A tyrosine on a helix, with a run of asparagines just before it, marks the site considered here on the bacterial UPF0738 protein SAOUHSC_00941. The binder is a 125-residue nanobody. All structures and binding outcomes below are computed, and none is an experimental measurement.

Target: MRLYINEIKIKDDILYCYTEDSIKGLSEVGQMLVDSDNYAFAYTLDDGKAYAYLIFVQETWTMLHENMTKKIIINDELELTEFHQELTYILDNIKGNNNYGKEFVATVEETFDIE

Starting binder: QVQLQESGGGLVQAGGSLRLSCAASGRTFGIVFNGWYRQAPGKEREFVATINVIGGTYYADSVKGRFTISRDNAKNTVYLQMNSLKPEDTAVYYCAAAEKLGGPGPFSPGGYAYWGQGTQVTVSS

The two are predicted to dock like this:
Amino acid sequence: MRLYINEIKIKDDILYCYTEDSIKGLSEVGQMLVDSDNYAFAYTLDDGKAYAYLIFVQETWTMLHENMTKKIIINDELELTEFHQELTYILDNIKGNNNYGKEFVATVEETFDIE
Amino acid sequence: QVQLQESGGGLVQAGGSLRLSCAASGRTFGIVFNGWYRQAPGKEREFVATINVIGGTYYADSVKGRFTISRDNAKNTVYLQMNSLKPEDTAVYYCAAAEKLGGPGPFSPGGYAYWGQGTQVTVSS
């Protein structure tokens, strides 16, 4: 199940993200995955039986870059406690790494100011 | 907790094709990456291909366009289709799986917790 982030707000130094889908009964798994074909990052949740994915599409990346150190809360109810370290990890892994696809890598490096 | 078994290796002439299979058993729920690695004599184990649970596929530059990784979730089996084989592809091929990736990421052996015993691929000139 894919849960698309469609709104981001900053309040009191916290990054509030919203999806239209309910996240009731979901807990974080914390693994972030790269979806290079769709220019998205997926943060993994589960309900104890199956995975769900919070999808951070390319349109969200500038807000993520500008607010990477902030606490992140989904639908006012779920903090993603592994988000910063997982995003940092995948960005370091993508940097200069053509295994992800040359055009995708260039786009990520430009958006996140990676040298 | 997860066991992996490769099959489909063998001797093939240059330009030929082989399809490797990696059957998984045990507690396979929670596997988020499957990979193929290879090791030639006297060399380090090197990345060949990886597939993640959301369908993303990634390849080493040396095999792009020739090899295809795929996964059949109903059979808990991962495949490596190898076309246009070259003598340089000669190696033992290992499948690998991870519930979470360790430090060096999906393109390094250190990112994977579970390994098969390997299957030999020999490409004759």

Numbering runs sequentially along each chain, not by an antibody scheme. That tyrosine is target Tyr100. Of the binder's three loops, CDR1 starts near target Tyr51, CDR2 along the strand carrying Leu33 and Val34, and CDR3 beside Tyr89 and Tyr100. Each mutant is made from the best design so far and compared with it.

## Mutant 1

What does Phe33→Tyr + Tyr58→Glu do to binding?

Result: Predicted binding is reduced, so neither edit is kept. Binder Phe33 originally rests on target Leu33, while binder Tyr58 lies against target Tyr100 and hydrogen-bonds to Ser36 and the Val34 backbone. The mutant cannot be placed reliably. Added polarity may disturb the packing, but either edit could be responsible.

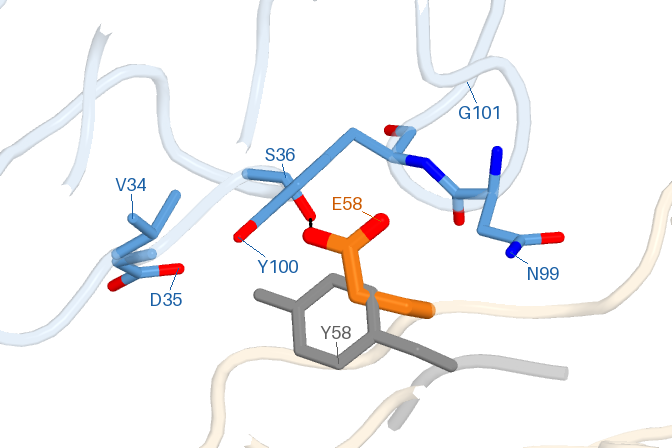
Tyr58→Glu, with the old side chain gray, the new one orange, and target residues including Val34, Ser36 and Tyr100 blue. Here and below, any dashes link polar atoms that lie close in one sampled model; the description keeps to bonds found in a majority of the models.

## Mutant 2

Does the nanobody bind better with Leu101→Gly?

Result: No, it is predicted to bind worse, and leucine stays. Binder Leu101 hydrogen-bonds through its backbone to target Gln31. Glycine could do likewise, yet the mutant's placement is uncertain, perhaps because the loop becomes too flexible.

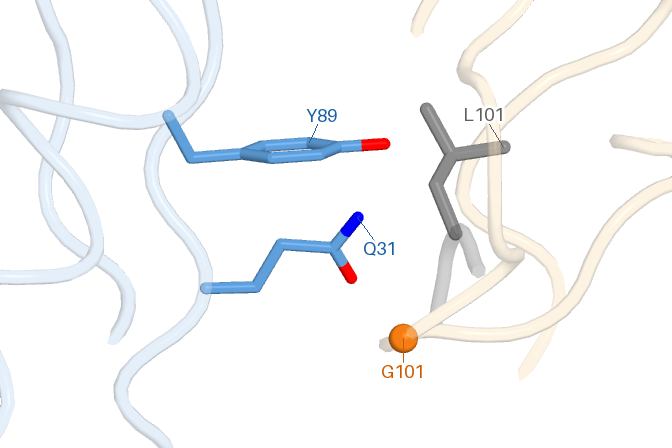
Leu101→Gly beside target Gln31 and Tyr89.

## Mutant 3

How does Val53→Phe + Phe107→Asn change affinity?

Result: It lowers predicted affinity, and the pair is dropped. Binder Val53 sits against target Tyr53, and binder Phe107 against target Asn97, Asn99 and Tyr100. No dependable structure emerges for the mutant. Crowding at the first position and loss of a ring at the second are both plausible causes.

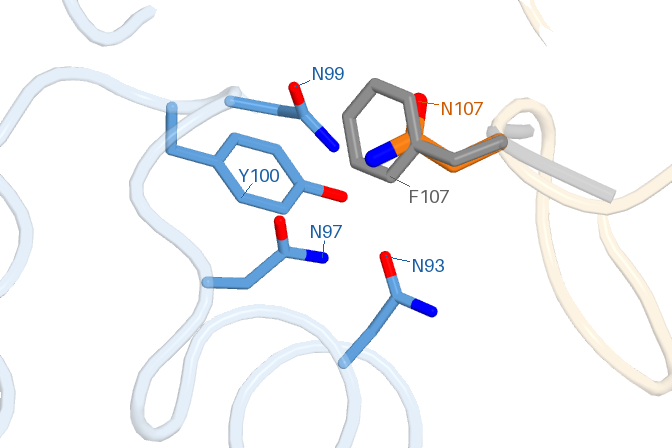
Phe107→Asn, laid onto the earlier design's pose, near target Asn97, Asn99 and Tyr100.

## Mutant 4

Does Gly102→Thr give stronger binding than the best design so far?

Result: Yes, modelled binding is stronger, and Thr102 is carried forward. The glycine's backbone hydrogen bond to target Tyr89 gives way to a glancing contact, so the contacts do not explain the gain. A branched side chain may steady CDR3.

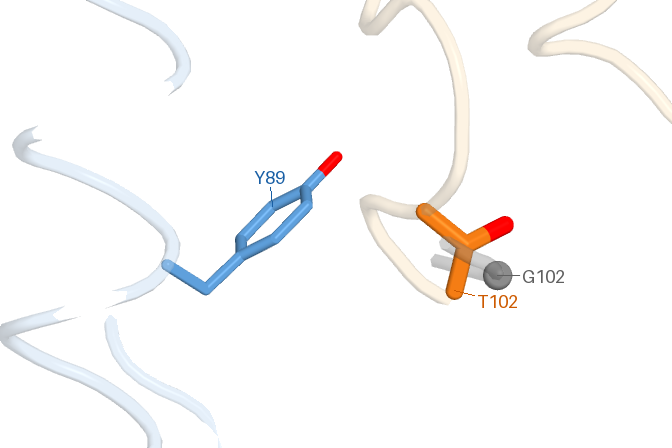
Gly102→Thr beside target Tyr89.

## Mutant 5

In which direction does Val32→Leu + Pro106→Leu push binding?

Result: Downward, by prediction, so both edits are discarded. Binder Leu32 fits against target Gln31 and Tyr51, where valine only brushes Gln31. Binder position 106 still grazes target Asn93 and Tyr100. Some packing is gained elsewhere, but losses include the salt bridge from binder Lys100 to target Glu86 and the hydrogen bond from binder Tyr58 to target Ser36. Closer local contact may come at a cost across the interface.

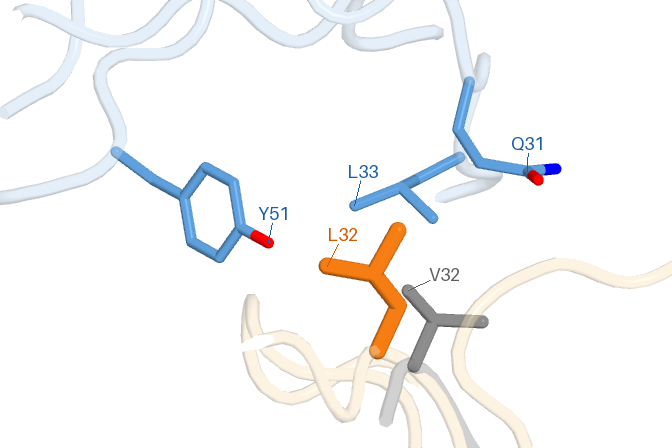
Val32→Leu among target Gln31, Leu33 and Tyr51.

## Mutant 6

What is the binding consequence of Thr102→Ile?

Result: Computed binding is about the same, and threonine remains. Both residues only skim target Tyr89. The hydroxyl therefore seems dispensable, and their shared branching near the backbone may matter more.

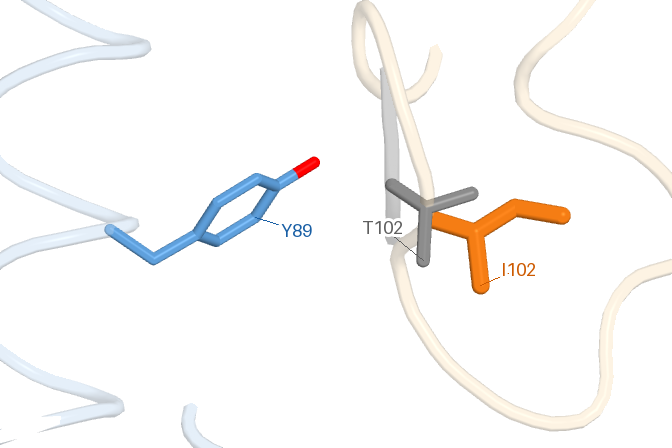
Thr102→Ile next to target Tyr89.

## Mutant 7

Is binding better with Gly103→Asn + Gly105→Asp?

Result: No, it is predicted to be far worse, and the glycines stay. The backbone of binder Gly103 hydrogen-bonds to target Tyr89, while binder Gly105 lightly meets Tyr89 and Asn93. The mutant has no trustworthy placement. This stretch may need glycine's small size or unusual backbone angles.

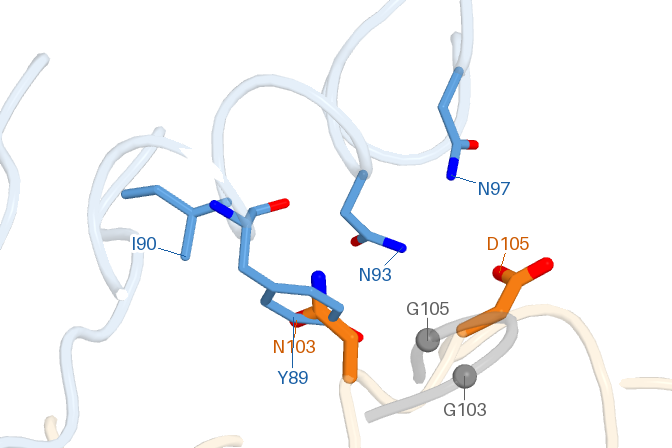
Gly103→Asn + Gly105→Asp, laid onto the earlier design's pose, near target Tyr89 and Asn93.

## Mutant 8

How does Gly30→Arg affect affinity?

Result: It raises predicted affinity, and Arg30 is kept. A faint contact with target Tyr51 becomes a hydrogen bond from the binder's backbone. Arginine also brings positive charge toward target Asp46, which may help.

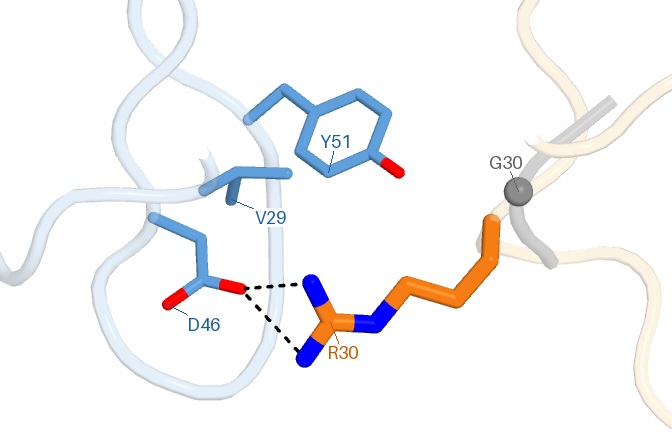
Gly30→Arg with target Val29, Asp46 and Tyr51.

## Mutant 9

Does Tyr58→Thr + Tyr59→Phe bring about stronger binding?

Result: No, modelled binding weakens greatly, and the pair is set aside. Binder Thr58 lies against target Asn99 and Tyr100 but lacks the tyrosine's hydrogen bonds to Val34 and Ser36. Binder Phe59 gains a backbone-to-backbone hydrogen bond with target Asn99, and further contacts appear nearby. These apparently do not make up for what is lost.

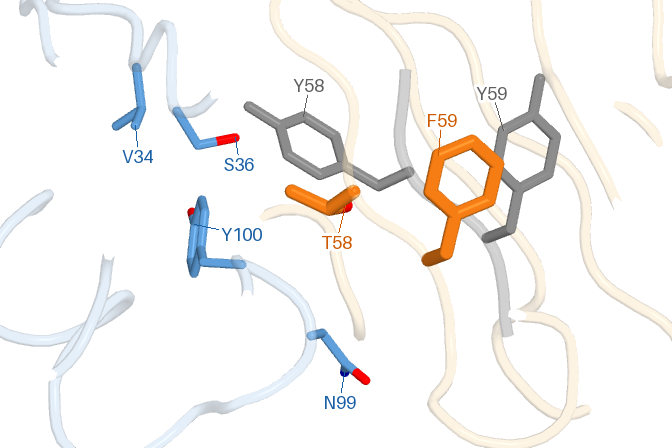
Tyr58→Thr + Tyr59→Phe near target Val34, Ser36, Asn99 and Tyr100.

## Mutant 10

Which way does Arg30→Ser move binding?

Result: Downward in the prediction, so arginine stays. The backbone hydrogen bond to target Tyr51 fades to a light touch. With glycine and serine both behind arginine, length or charge seems to count here.

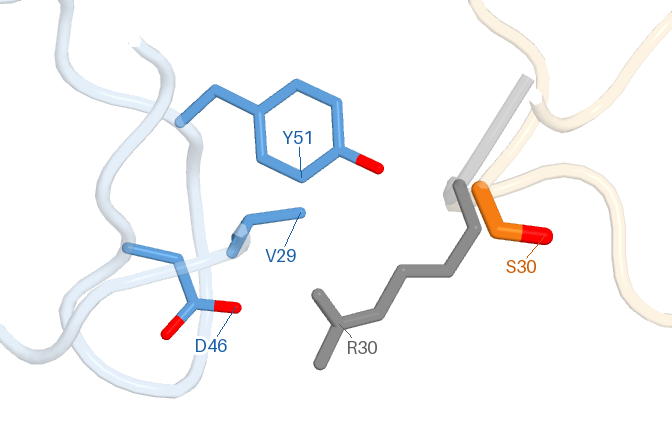
Arg30→Ser with target Val29, Asp46 and Tyr51.

## Mutant 11

What happens to binding with Tyr58→Phe + Leu101→Asp?

Result: Predicted binding is sharply reduced, and neither edit is kept. Without the hydroxyl, binder Phe58 rests on target Val34 and Tyr100 but loses the hydrogen bonds to Val34 and Ser36. Binder Asp101 keeps the backbone bond to target Gln31 and adds packing and a hydrogen bond with Tyr89, while binder Pro104 loses its backbone bond to target Asn93. The lost bonds or a partly buried charge could explain the drop.

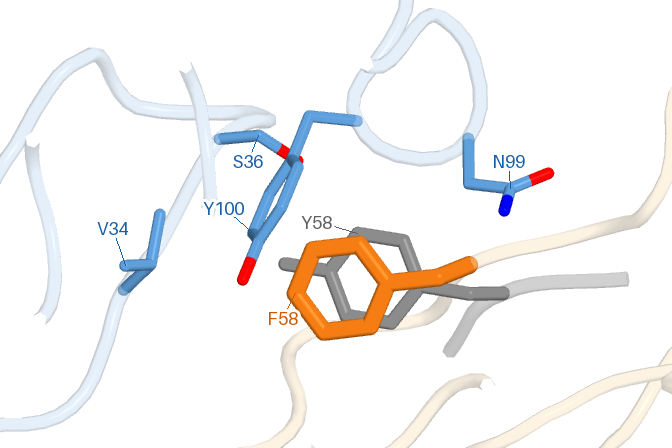
Tyr58→Phe among target Val34, Ser36, Asn99 and Tyr100.

## Mutant 12

Does the nanobody bind better with Val32→His?

Result: No, far worse by prediction, and valine remains. Binder Val32 nestles against target Tyr51, whereas the mutant yields no reliable complex. A larger, more polar ring may fit this largely nonpolar patch poorly.

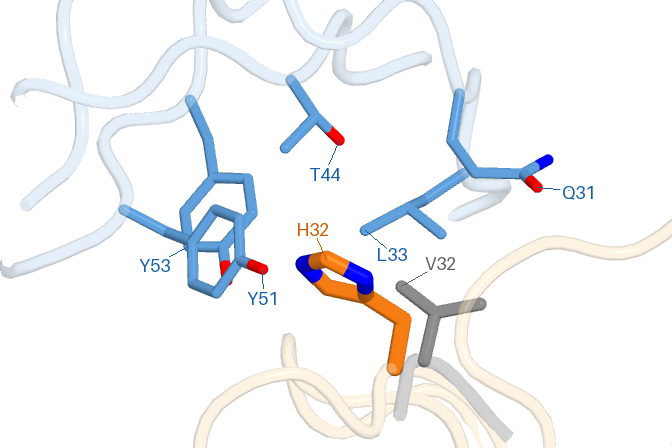
Val32→His among target Gln31, Leu33, Tyr51 and Tyr53.

## Mutant 13

How does Phe29→Ser + Gly56→Ser change affinity?

Result: It raises computed affinity, and both edits are carried forward. Binder position 29 only grazes target Tyr51 either way. Where Gly56 has no steady contact, binder Ser56 hydrogen-bonds to target Asp35 and the Val34 backbone. Binder Val53 also gains contact with target Tyr51, though binder Tyr58 loses a bond to target Ser36. The new hydroxyl is a tempting explanation, but neither edit is tested alone.

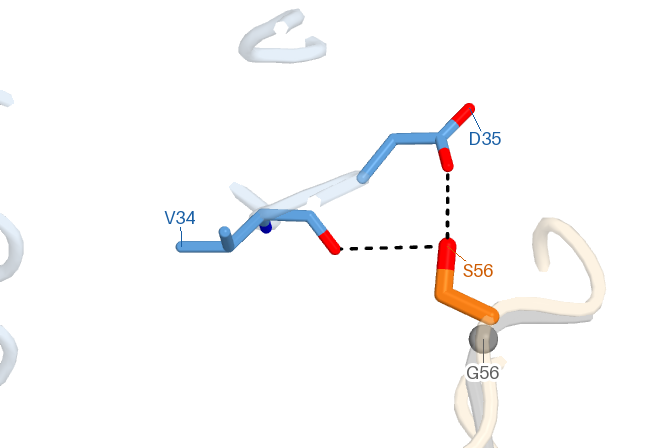
Gly56→Ser beside target Val34 and Asp35.

## Mutant 14

Does Gly105→Thr + Pro106→Phe strengthen binding over the best design so far?

Result: No, predicted binding is much weaker, and the pair is dropped. Binder Phe106 gains packing with target Tyr100 and a backbone hydrogen bond to Asn93. However, binder position 105 loses its backbone bond to target Tyr89, and binder Tyr58 loses contacts with target Ser36. Extra bulk in CDR3 may shift how the whole binder sits.

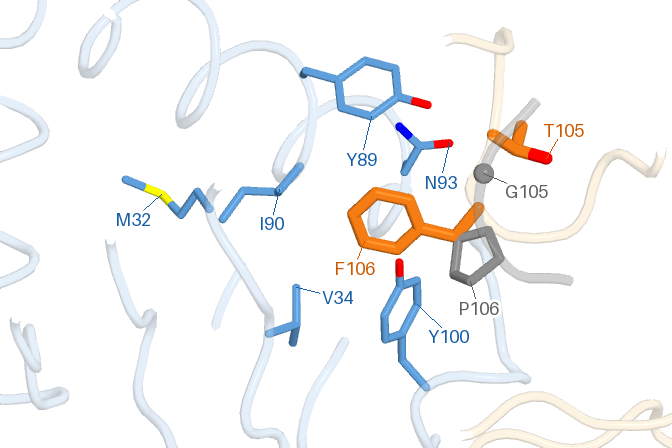
Gly105→Thr + Pro106→Phe near target Tyr89, Asn93 and Tyr100.

## Mutant 15

In which direction does Phe107→Tyr push binding?

Result: Steeply downward in the model, so phenylalanine stays. Its ring lies against target Asn97, Asn99 and Tyr100, and adding a hydroxyl leaves the binder without a convincing placement. There may be no room or suitably placed partner for that group, despite the polar neighbors.

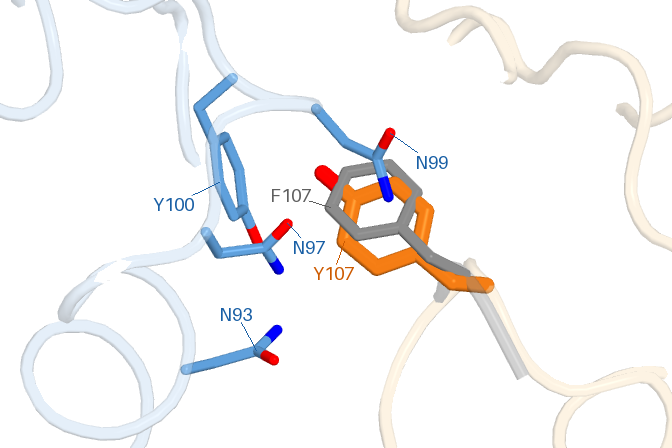
Phe107→Tyr among target Asn93, Asn97, Asn99 and Tyr100.

## Mutant 16

What does Ile54→Leu + Tyr58→Asn do to binding?

Result: Predicted binding is enhanced, and both edits are kept. Binder Leu54 retains the backbone bond to target Arg2 and the packing with Leu33, Ala42 and Tyr53, but leaves Asp35. Binder Asn58 stays against target Tyr100, trading hydrogen bonds to the Val34 and Ser36 backbones for bonds to the Ser36 side chain and Asn99 backbone. Binder Ser56 moves its hydrogen bonding to target Ser36, and the backbone of binder Thr57 bonds to target Asp37. This rearranged network may explain the gain, which belongs to the pair.

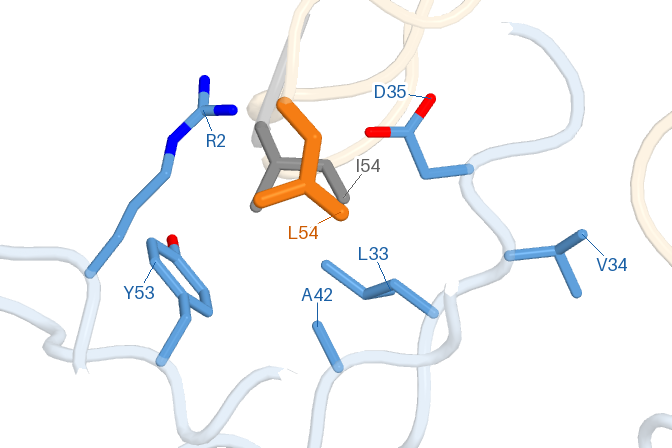
Ile54→Leu among target Arg2, Leu33, Asp35, Ala42 and Tyr53.

## What does this target want?

Mutant 16 is the best design overall and is predicted to bind far better than the start. It carries Phe29→Ser + Gly30→Arg + Ile54→Leu + Gly56→Ser + Tyr58→Asn + Gly102→Thr.

Final binder: QVQLQESGGGLVQAGGSLRLSCAASGRTSRIVFNGWYRQAPGKEREFVATINVLGSTNYADSVKGRFTISRDNAKNTVYLQMNSLKPEDTAVYYCAAAEKLTGPGPFSPGGYAYWGQGTQVTVSS

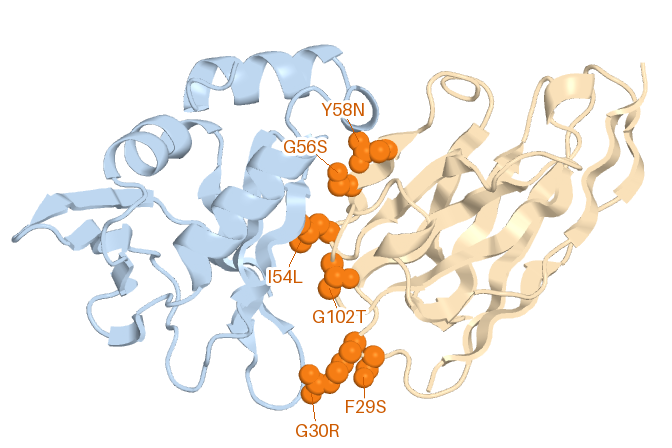
The whole final complex, with the target pale blue, the binder pale orange and side chains that differ from the start as orange spheres.

Against the target's strands, the predictions favor nonpolar side chains: binder Val32, Phe33, Val53 and Leu54 cover target Leu33, Ala42, Tyr51 and Tyr53. Beside them they favor arginine at binder position 30, which in the final model forms a salt bridge with target Asp46 and both packs and hydrogen-bonds with Tyr51. Around target Ser36 they favor hydrogen-bonding side chains, binder Ser56 and Asn58, although each arrives with a second edit.

In CDR3, the predictions favor Leu101 by target Gln31, threonine or isoleucine at binder position 102, Gly103 and Gly105 offering their backbones to target Tyr89, and Phe107 against target Asn97, Asn99 and Tyr100.

The clearest binder residues to avoid are histidine at 32, tyrosine at 107, glycine at 101 or 102, and glycine or serine at 30. Paired edits also argue, less directly, against bulk at 103, 105 and 106, and against glutamate, threonine or phenylalanine at 58.